# Minibinder design against CcmA

The target is cell shape determination protein CcmA from a Halobacteriovoraceae bacterium, possibly just one domain of it.

Target sequence: MKESDFKSLNFTLLGKNSEYEGDLRISGDTVVNCRVKGTLTILDGAKLTLEREAFVEGSIYCQDIEIFGEVKGSISASGSMTVRASGRVSGIINAQNLSVYPGALLNIEGKAQDQTVS

Starting binder sequence: SSFLNNLGFSLDPEDMDIAIRMFAQKVKEMIEEKGLDPKETYKDAIKFFKNVLKEAEAEFEKSGLSEEELEEIRKQMKKTLEKFKEVIKELQ

Predicted complex (target, then binder):
């Protein structure tokens, strides 16, 4: 395998000692392990993982998402949402498939959602 | 894009562990997707990662850090490489 083949295996890590505020638009697989306030959009159908130290307040737009951390606000996943045992989600959820592991806490306010947002 | 930013080299051990596991998983996915030989490909991945760490070490040596600081960074890089090898072993 050439070095360029491995260099193409990229991802983004928003690390533990960071804080972000604003409109974040990220291409490629992304792992968040810090606080984010605002809008987080994952492009190109890539996977978003919120690790245990992640705390997202606001809106998330993605295809597939796996949640070990905390979200307050809204999540629009055009594919699968998985909330792991440590995961905590409050607000509005829109996903094609939802998997919730024992121990996860979801505090979802009651509203009917139309999945027409792109 | 910087090879360090892509691989997420960090002074925080938790962030580095996440980055190592993410890279290893992407190597595994590439093996499966392209039908590559796992043993040979993981060997090449380890060599690649070792070179990334060597380049990072060279940059730290230019930075004006004390010898004590540089030695701590070298120690962390050795631990990072061994951890990567362990993660690769778990995936096999």
């Amino acid at each position: 395998m050439k070095e360029s083949d491995f260099k193409s295996l990229n991802f983004t890590l928003l690390g533990k000692n960071s804080e972000y505020e604003g409109d974040l638009r990220i291409s490629g697989d992304t792992v968040v392990n810090c606080r984010v306030k605002g809008t987080l959009t994952i492009l190109d159908g890539a996977k978003l993982t919120l690790e245990r130290e992640a705390f997202v307040e606001g809106s998330i737009y993605c295809q597939d998402i796996e949640i070990f951390g905390e979200v307050k606000g809204s999540i629009s996943a055009s594919g699968s949402m998985t909330v792991r045992a440590s995961g905590r989600v409050s607000g509005i959820i829109n996903a094609q498939n939802l998997s919730v592991y024992p121990g996860a806490l979801l505090n979802i306010e009651g509203k009917a959602q139309d999945q027409t947002v792109s | 894009s910087s090879f360090l930013n892509n691989l997420g080299f960090s002074l925080d051990p938790e962030d580095m562990d996440i980055a190592i596991r993410m890279f290893a998983q992407k190597v595994k996915e590439m093996i499966e997707e392209k039908g590559l030989d796992p043993k040979e490909t993981y060997k090449d991945a380890i060599k690649f990662f070792k070179n990334v760490l060597k380049e990072a070490e060279a940059e730290f040596e230019k930075s004006g850090l004390s010898e004590e600081e540089l030695e701590e960074i070298r120690k962390q890089m050795k631990k990072t490489l061994e951890k990567f090898k362990e993660v690769i072993k778990e995936l096999q």

All structures and binding effects here are computational predictions, not experimental measurements.

## 1. S2->N

S2->N leaves predicted binding about the same. In the binder's N-terminal loop, serine makes no consistent target contact, and asparagine only grazes target N10. Exchanging small polar residues at so loose a position appears to matter little, and the starting design remains the parent.

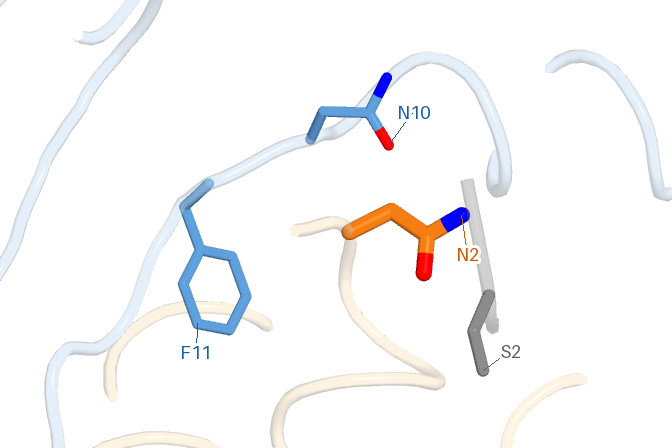
S2->N near target N10 and F11, with the old binder superposed on the new pose, the old side chain gray, the new one orange and target residues blue. Dashes in these pictures mark polar contacts in a single prediction; the description keeps to bonds found in a majority of the models.

## 2. M22->G/A45->Y

The M22->G/A45->Y variant is predicted to bind worse. Binder M22, in helix 1, lies against target F11 and V31, whereas glycine scarcely reaches F11. In helix 2, tyrosine meets target F6 just as alanine does. Nearby contacts rearrange, with binder F23 moving from target F6 and L9 to F11. Glycine removes hydrophobic surface and tends to weaken helices, but the bulky tyrosine could also be responsible. The parent stays.

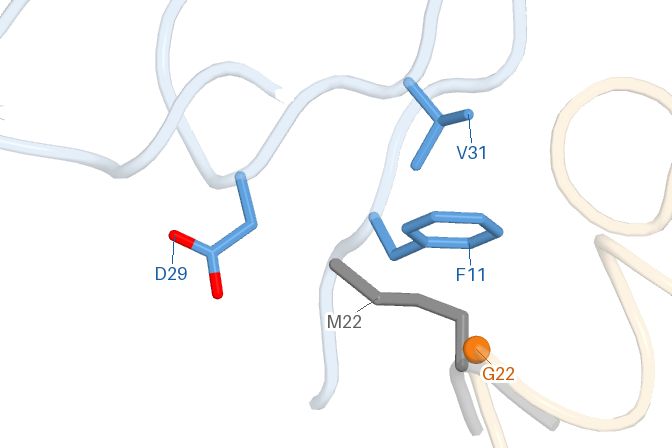
M22->G beside target F11, D29 and V31.

## 3. L4->Y

With L4->Y, the modelled interface improves. The loop leucine has no stable contact, while tyrosine rests against target L13 and forms a backbone-to-backbone hydrogen bond with it. L13 lies in a strand, so the aromatic ring may help seat the loop where the two main chains can pair. This variant becomes the parent.

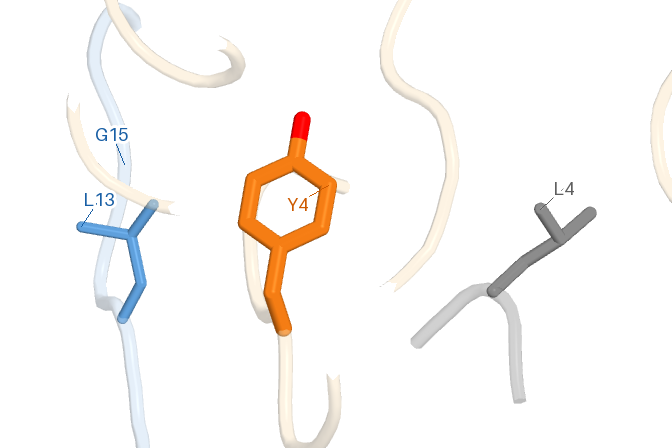
L4->Y near target L13 and G15, with the old binder superposed on the new pose.

## 4. D12->Y/D44->F

The calculation strongly disfavors D12->Y/D44->F. Binder D12, in the loop, only brushes target K16 and N17, and tyrosine leans on N17. In helix 2, phenylalanine keeps the contacts that D44 makes with target M1 and F6, but cannot donate or accept a side-chain hydrogen bond, so the bond to the M1 backbone disappears. That loss, or the removal of a negative charge near target K16, may explain the decline. Neither mutation is kept.

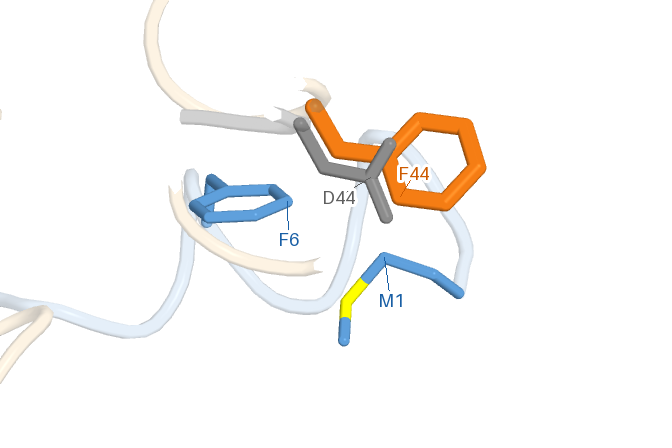
D44->F beside target M1 and F6.

## 5. S2->N/L7->V/A19->I

S2->N/L7->V/A19->I is predicted to bind better. In this parent, binder S2 already forms a main-chain hydrogen bond with target G15, and asparagine retains it while fitting more closely against G15. Loop position 7 contacts target F11 as either leucine or valine. In helix 1, alanine at 19 touches target F11, whereas isoleucine reaches target L13. Extra hydrophobic packing there is a plausible benefit, though it is not tested separately. All three mutations carry forward.

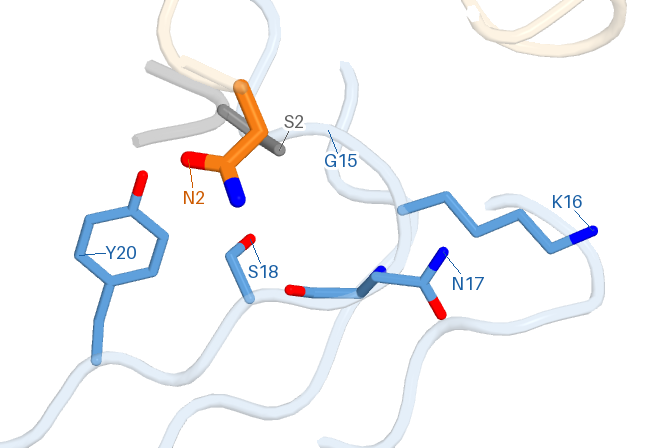
S2->N alongside target G15, K16, N17, S18 and Y20.

## 6. N2->S/Y4->L

The double reversion N2->S/Y4->L makes the modelled interface deteriorate. Both loop positions keep their packing and backbone hydrogen bonds, position 2 with target G15 and position 4 with target L13, and binder N6 even gains a bond to the backbone of target K7. The contacts therefore do not explain the result, although variant 3 suggests that losing the aromatic ring matters. The parent is retained.

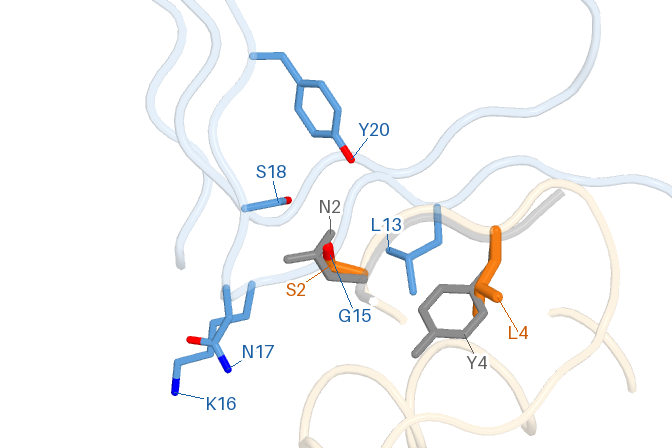
N2->S/Y4->L with target L13, G15, K16, N17, S18 and Y20.

## 7. N6->F

N6->F is disfavored by the calculation. The binder's loop asparagine lightly touches target K7, L9, N10 and F11, and phenylalanine skims the same residues except K7. The ring finds no snug site, so it probably trades a polar group for exposed hydrophobic surface. The parent keeps its asparagine.

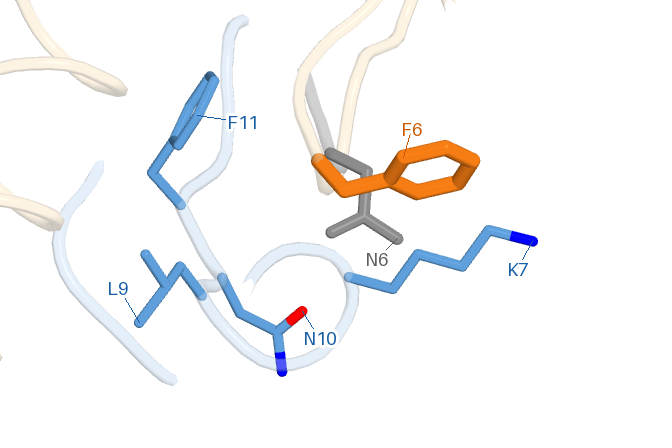
N6->F near target K7, L9, N10 and F11.

## 8. I19->V/M22->Q/L36->F

Predicted binding is worse for I19->V/M22->Q/L36->F. In helix 1, the shorter valine contacts target F11 instead of L13. Glutamine at 22 still meets target F11 and V31 but loses methionine's contact with D29, and it brings a polar amide to a largely hydrophobic patch. Loop position 36 touches target M1 with either side chain. The helix mutations offer the more obvious explanations, but none is isolated, and all are discarded.

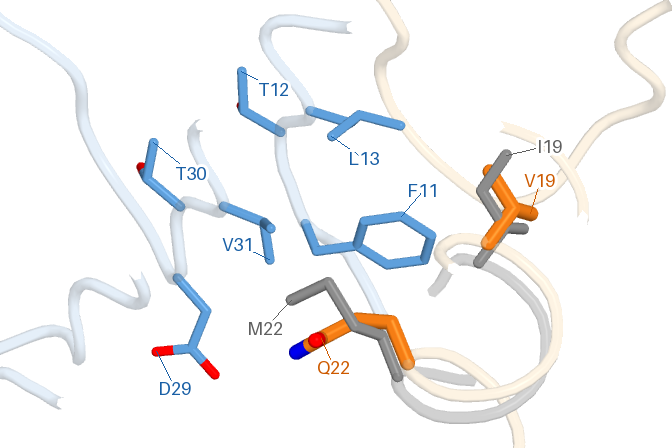
M22->Q and I19->V with target F11, T12, L13, D29, T30 and V31.

## 9. Y4->W/D12->M/A45->Y

With Y4->W/D12->M/A45->Y, the modelled interface deteriorates sharply. Tryptophan loses both the packing and the backbone bond that tyrosine makes with target L13. Binder N2 also lets go of target G15, and binder F3 of target T12, suggesting that the start of the loop has come away. Methionine at 12 merely grazes target K16 and N17, where aspartate sits against K16, while position 45 still touches target F6. Tryptophan may be too large, though the other mutations could contribute. The parent stands.

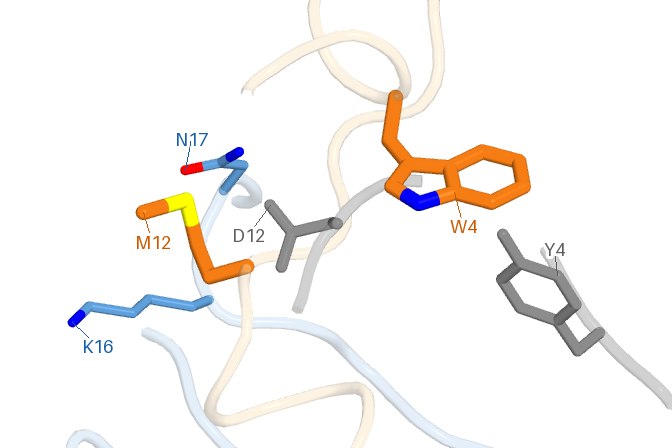
Y4->W/D12->M with target K16 and N17, the old binder superposed on the new pose.

## 10. N2->S

On its own, N2->S has little effect on predicted binding. Serine preserves the packing and main-chain bond with target G15 and adds a backbone hydrogen bond to target S18. Either small polar residue seems adequate, which points to Y4->L as the likely cost in variant 6, and to the mutations at 7 and 19 as the likely gain in variant 5. The parent keeps N2.

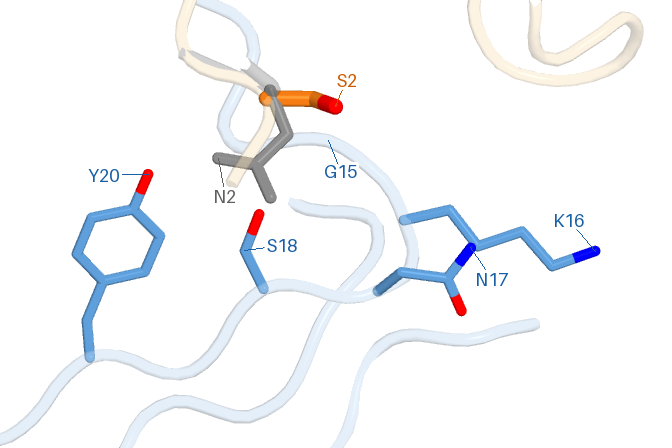
N2->S alongside target G15, K16, N17, S18 and Y20.

## 11. Y4->F/L11->E

The calculation favors Y4->F/L11->E. Phenylalanine keeps the packing and backbone bond with target L13, so these do not need the tyrosine hydroxyl. Binder loop position 11 has no lasting target contact as leucine or glutamate, while binder K26 gains contact with target F11. Glutamate may suit a water-facing position better, but the contacts do not show which mutation helps. Both enter the new parent.

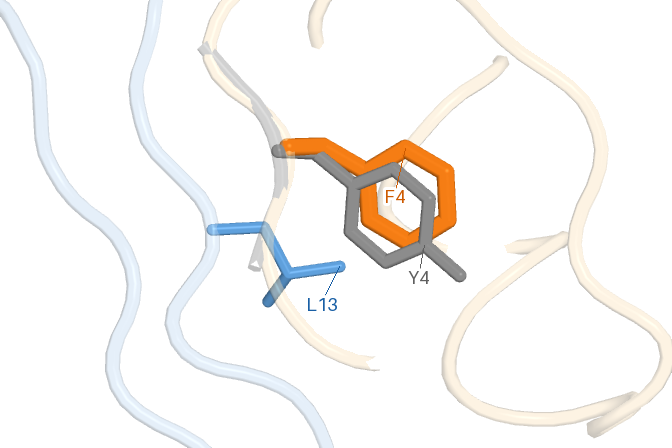
Y4->F against target L13.

## 12. F4->Y/D12->N/E40->K

F4->Y/D12->N/E40->K is predicted to bind worse. Position 4 keeps its interactions with target L13, position 12 still rests on target K16, and position 40 in helix 2 stays clear of the target. Binder N2 loses its packing against target S18. These small differences explain little, and the cost could come from the restored hydroxyl, the lost charge beside K16 or the charge reversal at 40. The parent is unchanged.

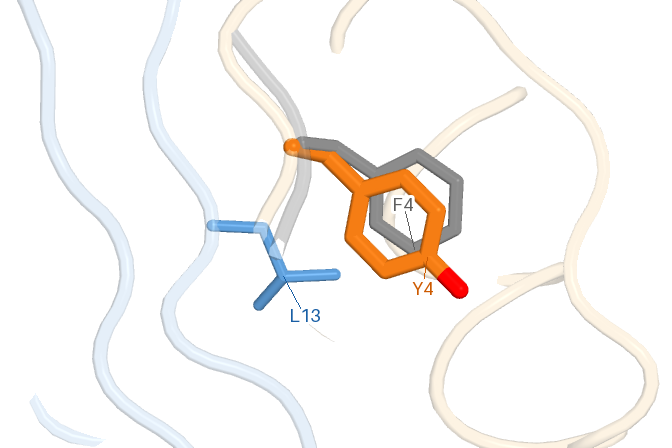
F4->Y against target L13.

## 13. F3->T/K26->M/F48->I

Binding is predicted to be much worse with F3->T/K26->M/F48->I. In the loop, threonine keeps contact with target L14 and hydrogen-bonds to target Y20, but gives up phenylalanine's contact with T12. In helix 1, methionine still lies on target L9 and F11, yet cannot replace lysine's salt bridge with target D29. In helix 2, isoleucine meets target E3 and F6 but no longer K7. The new hydrogen bond apparently cannot offset the loss of the rings and the charge pair, and the variant is dropped.

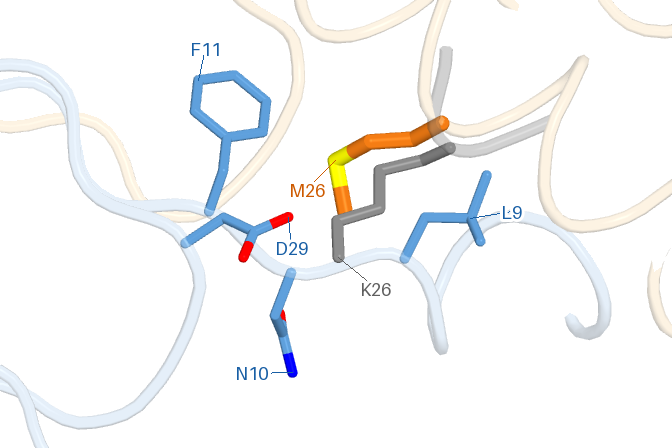
K26->M near target L9, N10, F11 and D29.

## 14. N5->H

The calculation is essentially indifferent to N5->H. The loop asparagine lightly contacts target N10, F11 and T12, while histidine forms a backbone-to-backbone hydrogen bond with F11. Meanwhile binder N2 loses its packing on target S18. The changes may cancel, a reminder that an extra hydrogen bond need not bring a net gain. The parent retains N5.

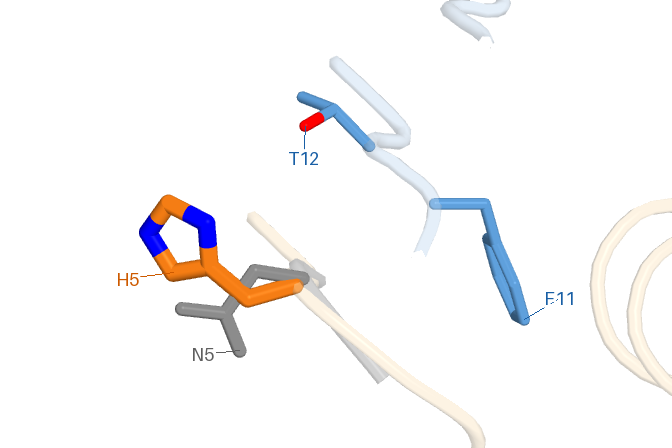
N5->H beside target F11 and T12.

## 15. F4->M/D12->K/F23->W

F4->M/D12->K/F23->W is heavily disfavored by the calculation. Methionine keeps the backbone bond with target L13 but loses the ring's packing. Lysine at 12 hydrogen-bonds to the backbone of target K16, although it puts a positive charge near another. In helix 1, tryptophan adds target F11 to phenylalanine's contacts with F6 and L9, while binder M22 loses target D29. Poorer loop packing, repulsion and crowding are all possible causes. None of these mutations carries forward.

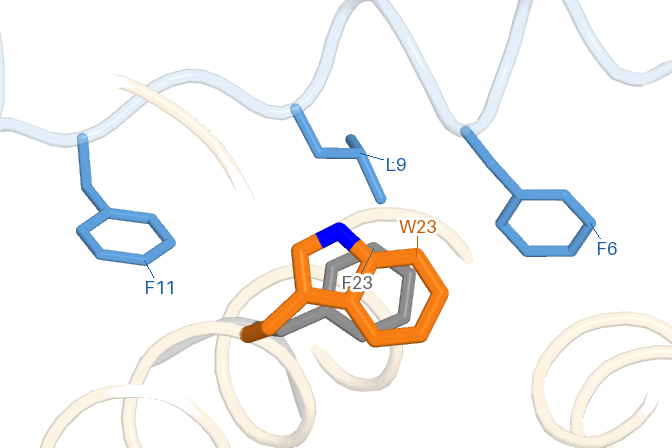
F23->W with target F6, L9 and F11.

## 16. D15->M/M30->F/A45->L

The D15->M/M30->F/A45->L variant is predicted to bind far worse. No reliable pose emerges, so only the parent's contacts can be interpreted. Binder D15, in helix 1, nestles against target L13, G15 and K16 and hydrogen-bonds to the K16 backbone and to N33, a polar role that methionine is ill suited to fill. Binder M30 and A45 both touch target F6, where bulkier replacements might crowd it. The parent stays.

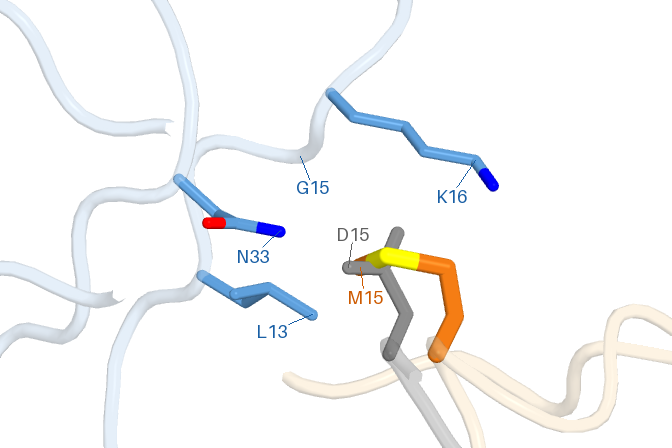
D15->M with target L13, G15, K16 and N33.

## 17. M30->R

After M30->R, the modelled interface is about as good as before. Methionine in helix 1 contacts target M1, F6 and L9, and arginine keeps M1 and L9, presumably through its long aliphatic stem. Binder T41 loses target F6 and binder D44 loses packing on target M1, while binder N2 gains a hydrogen bond to the target K16 backbone. The position seems to tolerate a long charged side chain, but the parent keeps methionine.

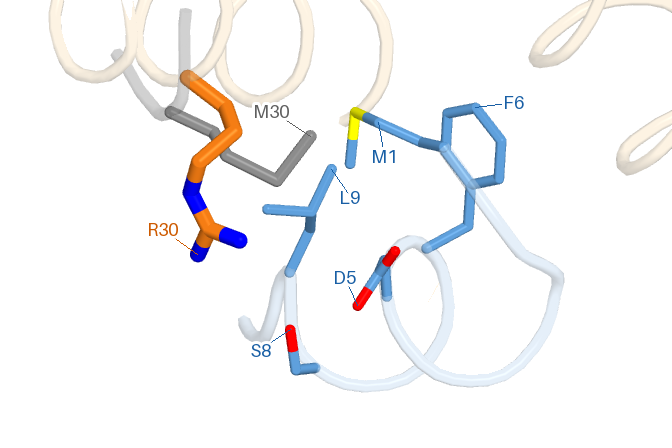
M30->R near target M1, D5, F6, S8 and L9.

## The resulting design

The best design is variant 11, which differs from the start by S2->N/L4->F/L7->V/L11->E/A19->I. It is predicted to bind far better than the starting binder, and its interface is modelled with confidence.

Final binder sequence: SNFFNNVGFSEDPEDMDIIIRMFAQKVKEMIEEKGLDPKETYKDAIKFFKNVLKEAEAEFEKSGLSEEELEEIRKQMKKTLEKFKEVIKELQ

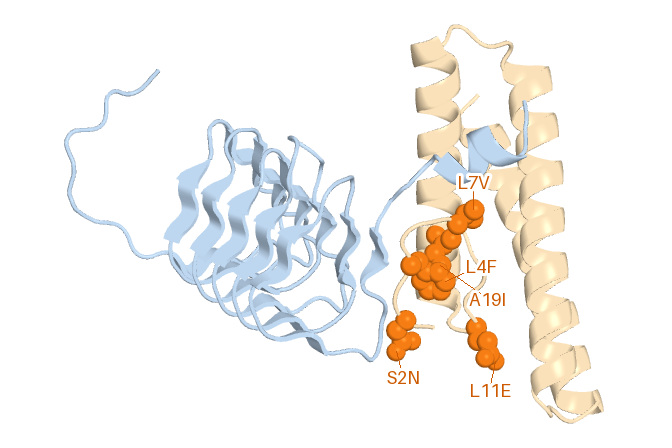
The final complex, with the target pale blue, the binder pale orange and the side chains that differ from the start shown as orange spheres.

## What this target wants from a binder

The predictions favor an N-terminal loop that runs along the target strand, with main-chain hydrogen bonds from binder position 2 to target G15 and from position 4 to target L13. Position 2 accepts serine or asparagine, and binder F3 covers target T12 and L14. Position 4 does best with phenylalanine or tyrosine, while variants carrying leucine, methionine or tryptophan fare worse.

In helix 1, the favored design sets hydrophobic I18, I19 and M22 against target F11, L13 and V31. Charged residues flank them: binder D15 hydrogen-bonds to target K16 and N33, and binder E14 and K26 form salt bridges with target K16 and D29, respectively. Binder F23, V27, T41, A45 and F48 surround target F6, with binder D44 bonding to the target M1 backbone. Binder position 30 can be methionine or arginine.

The predictions argue against phenylalanine at binder position 6. Every variant that replaces binder D12, D15, M22, K26 or D44, or enlarges A45, is also disfavored, although each carries other mutations too. The cautious course is to preserve these polar partners and close fits, and to avoid adding hydrophobic bulk where the target offers it no room or partner.